Mutating a nanobody against a dephospho-CoA kinase domain-containing protein

Target (dephospho-CoA kinase domain containing, isoform CRA_c, from Amniota): MFLVGLTGGIASGKSSVIQVFQQLGCAVIDVDVIARHIVQPGCPAHRRIVEAFGTEVLLENGDINRKVLGDLIFNQPDRRQLLNSITHPEIRKEMMKETFKYFLRAGNVPTRLLVSTSF

Starting nanobody: QVQLVESGGGLVQAGGSLRLSCAASGSISSIDSMGWYRQAPGKERELVAAIQLENGKTYYADSVKGRFTISRDNAKNTVYLQMNSLKPEDTAVYYCAAEGFLFITSYWGQGTQVTVSS

Structure prediction before any mutation:
Amino acid sequence: MFLVGLTGGIASGKSSVIQVFQQLGCAVIDVDVIARHIVQPGCPAHRRIVEAFGTEVLLENGDINRKVLGDLIFNQPDRRQLLNSITHPEIRKEMMKETFKYFLRAGNVPTRLLVSTSF
Amino acid sequence: QVQLVESGGGLVQAGGSLRLSCAASGSISSIDSMGWYRQAPGKERELVAAIQLENGKTYYADSVKGRFTISRDNAKNTVYLQMNSLKPEDTAVYYCAAEGFLFITSYWGQGTQVTVSS
């Protein structure tokens, strides 16, 4: 298995390295998909968001109201840092689990994996 | 996976205007906000203007209020920064940025140089 990490701090080219790896058949772990998963009701980040921001950031069905929460953090760096301190640990855990799944597969079948880190 | 392509930078006289464009492609349904940052030599990158894509709410840094306008074209997934009454202190590399779900993920363009001469 071949693992490649990309950081959002590299502003090097006019074309995305991710697109090249996808054209070569690499699997991609998408942090944005993980982010949506880890804030669902029942997940630790959901509870901690409610503790930090209150129930007013929820929809009636209990899901995060991204409009309301987005408005609170849109231009407030300290609130954005608070939300990141809650969500980033859970995202890192999920990324490690997804990476480990591909590692186990590579024991029987060659697999190429690209981890996209946009945060 | 979101790609951002900036255009419209260049050299302009003080008091002049420029319009920057940022076209987004890829997984654009995952973007909640787009905006412009700038970085002058020896300074930290600063947020200049931003727009929330769903509701159109905007933000402007105090240094650009009244002079810069951010707008969007939903049909083209493109955001514009109209920069009027430009000053030499506006000289910087301007970066387009897109913010994903709950601002957890960020995507960046390559930057475009804006130079304002006196």

The modelled site was mostly helical. The binder's CDR3 loop laid Phe101, Leu102, Phe103 and Ile104 across a largely nonpolar target surface including Ala35, Val39, Leu69, Ile73, Phe74 and Ile91, while CDR2 also met Phe74. Binder Asp32 and Glu99 formed salt bridges with target Arg66 and Arg80, respectively.

Numbering is sequential along each chain, following no antibody scheme, and both chains have an Asp32. Each variant was made from, and compared with, the best design so far, called the incumbent. All structures and binding outcomes here were computed, not measured.

The first variant combined Ser29Tyr, Ser30Ile and Asp32Ala in CDR1 with Ala50Ser in CDR2, and the prediction was a setback. It could not be placed reliably on the target. The original serines had only grazed the surface, whereas binder Asp32 had paired with target Arg66 and Ala50 had rested against target Phe74. Losing the salt bridge was a plausible cost, but no mutation was isolated.

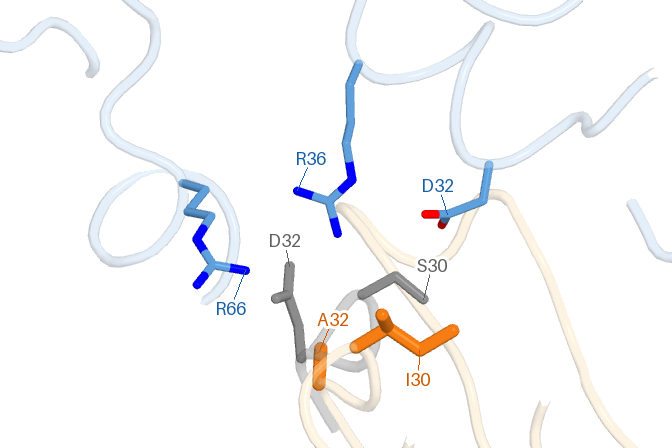
Binder Ser30Ile and Asp32Ala, with old side chains in gray, new ones in orange, and target Asp32, Arg36 and Arg66 in blue. In every panel, a dashed line is a polar contact in that particular model; a bond that most other predictions lack is treated as absent in the text.

Calculations indicated that Phe101Tyr, in CDR3, was roughly neutral toward complex formation, so the incumbent stayed. Both rings lay against target Ala35, Arg36, Val39 and Arg66, suggesting room for a hydroxyl. A backbone hydrogen bond to target Asp32 disappeared, as did the bridge from binder Glu99 to target Arg80, without an evident net penalty.

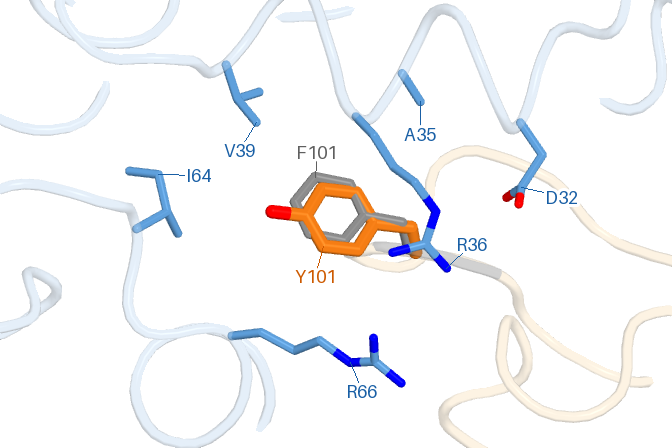
Phe101Tyr with target Asp32, Ala35, Arg36, Val39 and Arg66.

The sequence containing Phe103Tyr was predicted to bind more tightly and became the incumbent. Before and after, this CDR3 ring contacted target Gly70, Ile73, Phe74 and Arg80. A hydroxyl might suit a patch mixing nonpolar and charged groups, but the unchanged contacts did not explain the gain.

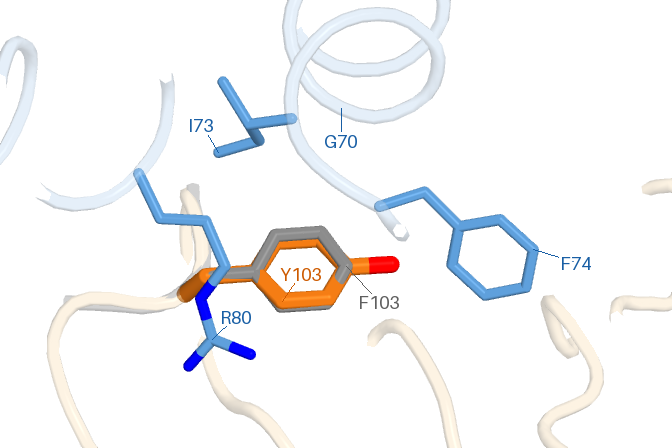
Phe103Tyr with target Gly70, Ile73, Phe74 and Arg80.

For Ser30Tyr, Phe101Trp, Leu102Tyr and Ser106Gln together, the computed result was a neutral change, and none was kept. Tyr30 settled against target Arg36, and binder Tyr103 gained a backbone hydrogen bond to target Arg80. However, Trp101 lost target Ala35 and Val39, Tyr102 lost target Leu69, and Gln106 lacked the backbone bond to target Ser118. Gains and losses may have cancelled.

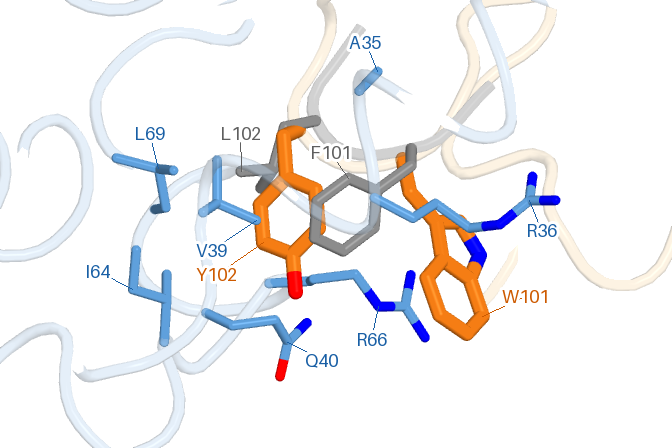
Leu102Tyr and Phe101Trp with target Ala35, Arg36, Val39, Ile64, Arg66 and Leu69.

In the calculations, Ile104Arg strongly disfavored complex formation and was rejected. Isoleucine had nestled against target Ala35, Thr87 and Ile91, while arginine gave no dependable bound structure. Burying a charge means stripping away its water, and this mostly nonpolar patch probably offered little in return.

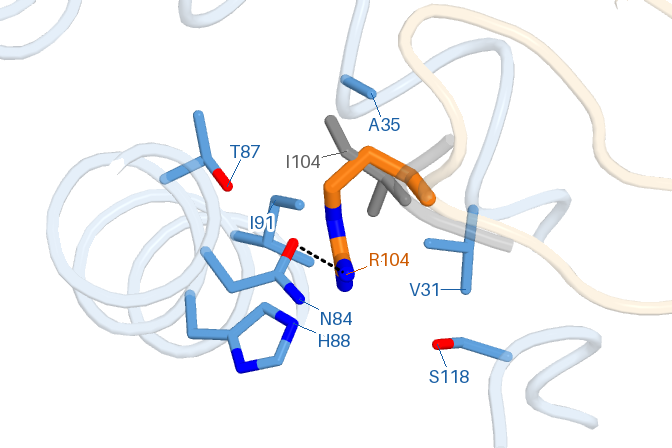
Ile104Arg with target Ala35, Thr87, His88 and Ile91.

With Leu102Ala, the nanobody was expected to bind more loosely, so leucine stayed. It had reached target Val39, Ile64, Arg66 and Leu69. The variant's position was uncertain, but alanine's lone methyl group was presumably too small to cover that surface.

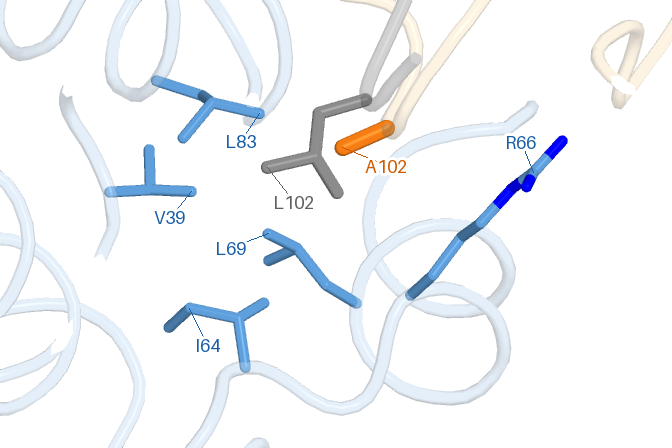
Leu102Ala with target Val39, Ile64, Arg66, Leu69 and Leu83.

Phe101Val was a predicted setback and was not kept. No trustworthy arrangement emerged to replace the one in which phenylalanine spanned target Ala35, Arg36, Val39 and Arg66. Since tyrosine had been tolerated, as had tryptophan in combination, the position seemed to favor a broad ring, which can lie along arginine side chains as a short, branched valine cannot.

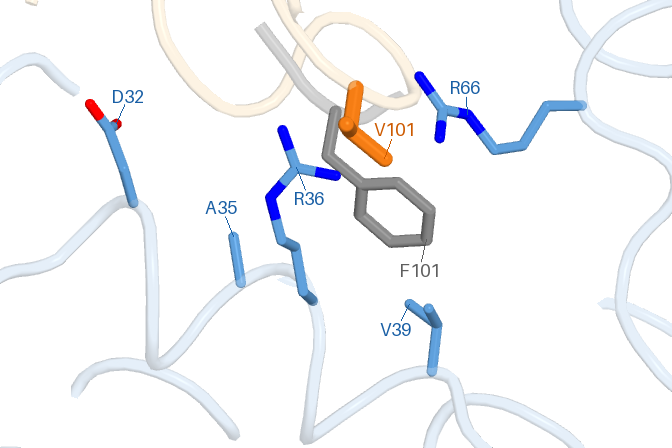
Phe101Val with target Ala35, Arg36, Val39 and Arg66.

Modelling indicated that Glu54Val, in CDR2, made little difference to complex formation, and the incumbent remained. Valine still touched target Lys67 but could not form glutamate's salt bridge. Some framework contacts and the backbone bond between binder Ser106 and target Ser118 also went. The bridge apparently contributed little, as often happens when water competes for both charges.

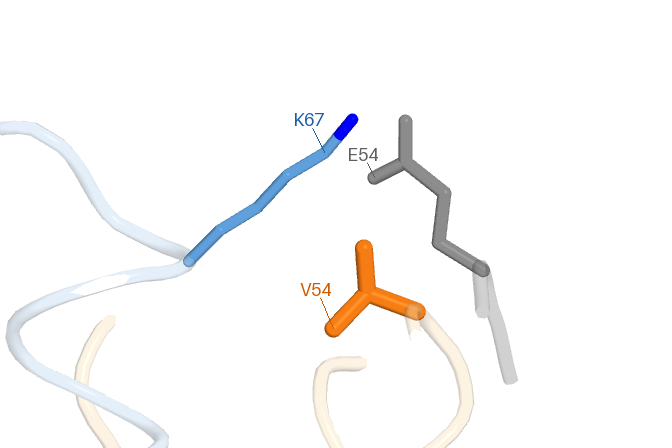
Glu54Val beside target Lys67.

The variant carrying Tyr107Ser, at the end of CDR3, was predicted to bind far more tightly and became the incumbent, retaining Tyr103. Tyr107 had hydrogen-bonded to target Asp32, whereas serine merely brushed target Thr117. Elsewhere, binder Lys57 gained a hydrogen bond to the backbone of target Asp71, and binder Tyr59 and Leu102 reached target Pro77 and Leu83, respectively. Binder Ile104 and Gln110 lost target Ala35 and Ala11. Removing a bulky ring may have let the rest of the interface settle better, outweighing the lost bond.

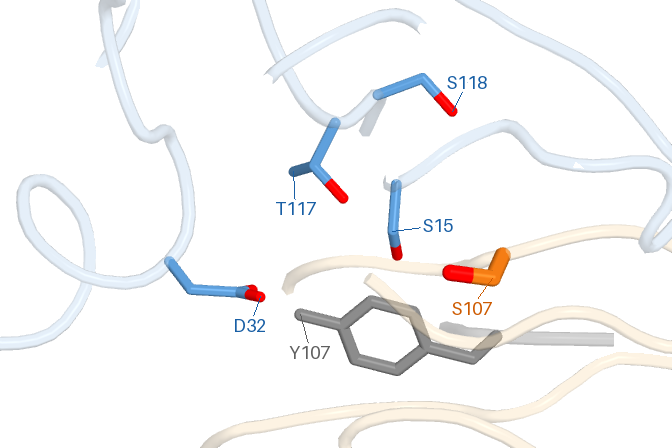
Tyr107Ser with target Ser15, Asp32, Thr117 and Ser118.

The computed verdict on Glu54Pro was a large setback, and it was discarded. Proline touched target Lys67 without the salt bridge, and the binder shifted. Its Gln52 and Lys57 lost hydrogen bonds to target Asp71, and its Tyr59 left target Pro77. Because valine had shed the same bridge harmlessly in an earlier incumbent, the likelier cause was proline's constrained backbone disturbing CDR2.

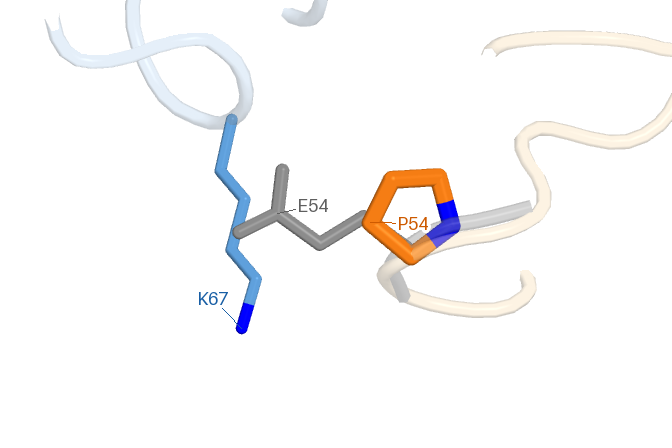
Glu54Pro beside target Lys67, with the old binder laid onto the new pose.

Calculations showed Asp32Asn, Thr58Phe, Phe101Leu and Tyr103Lys together strongly disfavoring complex formation, leaving the incumbent in place. No reliable complex was obtained. Thr58 had hardly met the target, but the other mutations removed the charge paired with target Arg66, the ring beside target Val39 and the ring against target Ile73 and Phe74. Tyr103 had by then also been hydrogen-bonding to the backbone of target Gly70. Any of these losses could have mattered.

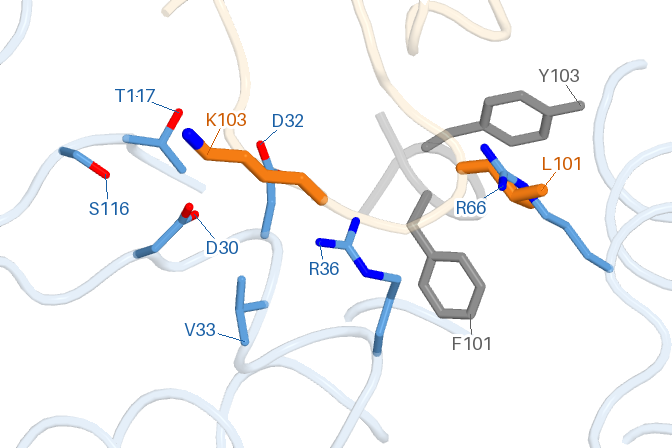
Phe101Leu and Tyr103Lys laid onto the earlier design's pose, with target Asp30, Asp32, Arg36 and Arg66.

The sequence containing Leu102Val was modelled as binding far more loosely and was dropped. Leucine had contacted target Arg66, Leu69 and Leu83; valine met Val39, Ile64 and Leu69. New framework contacts appeared, but binder Phe101 lost target Ala35, and binder Lys57 and Tyr103 lost their hydrogen bonds to the target backbone. Together with the alanine result, this suggested that position 102 needed reach as well as hydrophobicity.

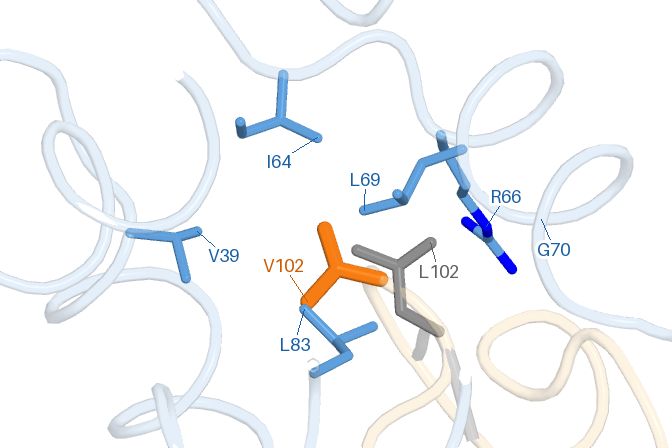
Leu102Val with target Val39, Ile64, Arg66, Leu69 and Leu83.

Ser33Arg, in CDR1, amounted to a large predicted setback and was not adopted. Arginine kept serine's contact with target Phe74 and added a hydrogen bond to its backbone, but brought a positive charge close to target Arg80. Although binder Tyr103 gained a backbone bond to Arg80, contacts with target Gly70, Asp71 and Pro77 were lost. Repulsion and crowding probably outweighed the new bonds.

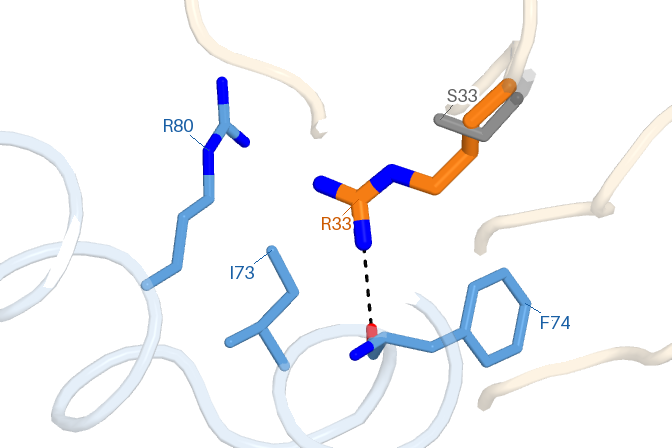
Ser33Arg with target Ile73, Phe74 and Arg80.

The combination of Ala50Asn, Ile51Val, Ile104Lys and Thr105Leu was calculated to disfavor complex formation strongly, and the incumbent stood. The variant's placement was unresolved. Ile104 had lain against target Leu83 and Thr87, so lysine may have repeated arginine's difficulty there. Yet the variant also put a polar amide where Ala50 had met target Phe74 and replaced a threonine that had hydrogen-bonded to target Asp32, so the cause could not be singled out.

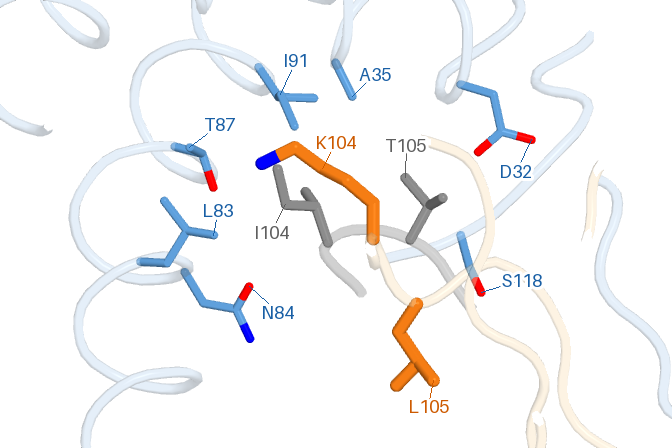
Ile104Lys and Thr105Leu laid onto the earlier design's pose, with target Asp32, Leu83, Thr87 and Ile91.

With Ser33Ala, Ala50Val, Gln52His and Thr58Ile, the nanobody was predicted to bind more tightly and became the incumbent. All these positions bordered target Phe74: Val50 and His52 pressed against it, while Ala33 and Ile58 only skimmed it. The binder shifted, bringing its Leu47, Ile104 and Trp108 against target Arg80, Ile91 and Ser118, respectively. Hydrogen bonds to target Gly70 and Asp71 went, as did the contact of binder Tyr59 with Phe74. Less polar surroundings may have suited that ring, but the credit belonged to the whole set.

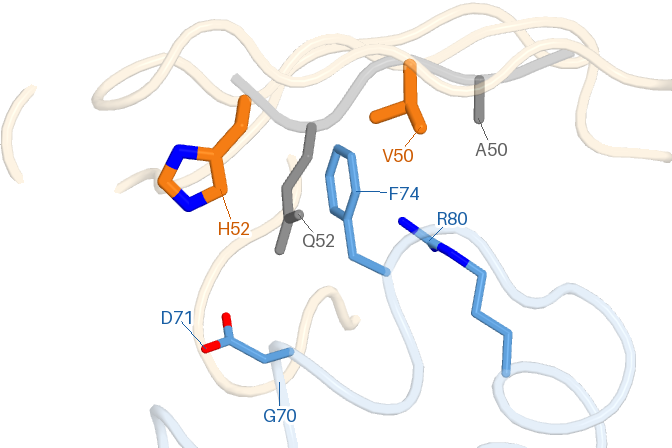
Gln52His and Ala50Val with target Gly70, Asp71, Phe74 and Arg80.

For Val50Asp, His52Tyr, Phe101Ile and Leu102Ile, the prediction was a large setback, and none was carried forward. With no convincing bound structure, only the old contacts offered clues. Aspartate put a charge where valine had met target Phe74, Ile101 lacked the ring that had lain along target Arg36 and Arg66, and Ile102 branched closer to the backbone than leucine. Their effects could not be separated.

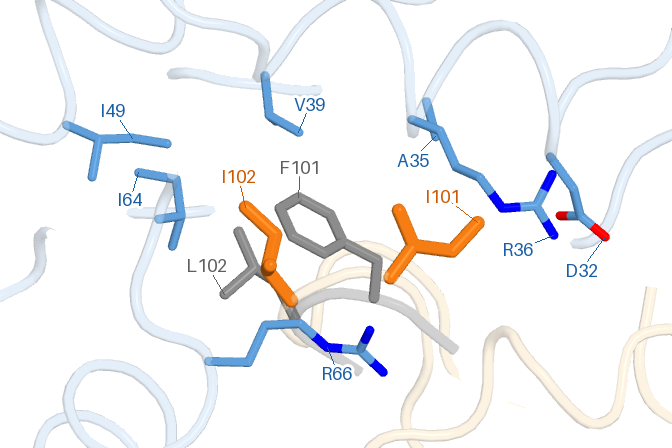
Leu102Ile and Phe101Ile with target Ala35, Arg36, Val39, Ile64 and Arg66.

The best design overall carried Ser33Ala, Ala50Val, Gln52His, Thr58Ile, Phe103Tyr and Tyr107Ser. It was predicted to bind far better than the starting nanobody, with a confidently modelled interface.

Final nanobody: QVQLVESGGGLVQAGGSLRLSCAASGSISSIDAMGWYRQAPGKERELVAVIHLENGKIYYADSVKGRFTISRDNAKNTVYLQMNSLKPEDTAVYYCAAEGFLYITSSWGQGTQVTVSS

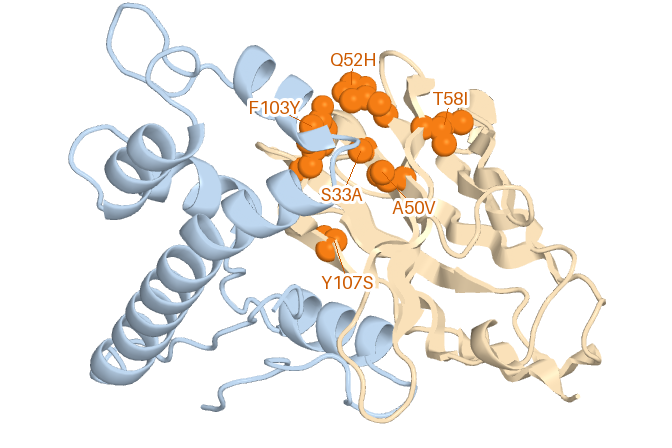
The final complex, with the target pale blue, the binder pale orange and side chains that differ from the start as orange spheres.

The predictions favored an interface carried by binder positions 101 to 104. Position 101 suited an aromatic ring against target Ala35, Arg36, Val39 and Arg66, and 102 a side chain with leucine's reach toward target Leu69 and Leu83. Tyrosine was preferred to phenylalanine at 103, beside target Ile73 and Phe74, and nonpolar isoleucine suited 104, against target Thr87 and Ile91. Around this core, the models favored small serine over tyrosine at 107 and, as a group, Ala33, Val50, His52 and Ile58 near target Phe74. Binder Asp32 and Glu99 retained their salt bridges to target Arg66 and Arg80, though neither was mutated alone.

The predictions argued against short side chains at 101 or 102, arginine at 33 or 104, and proline at 54. Polar or charged residues at 50 were also suspect, though tried only in combinations. Overall, preserving the nonpolar fit appeared to matter more than adding individual hydrogen bonds.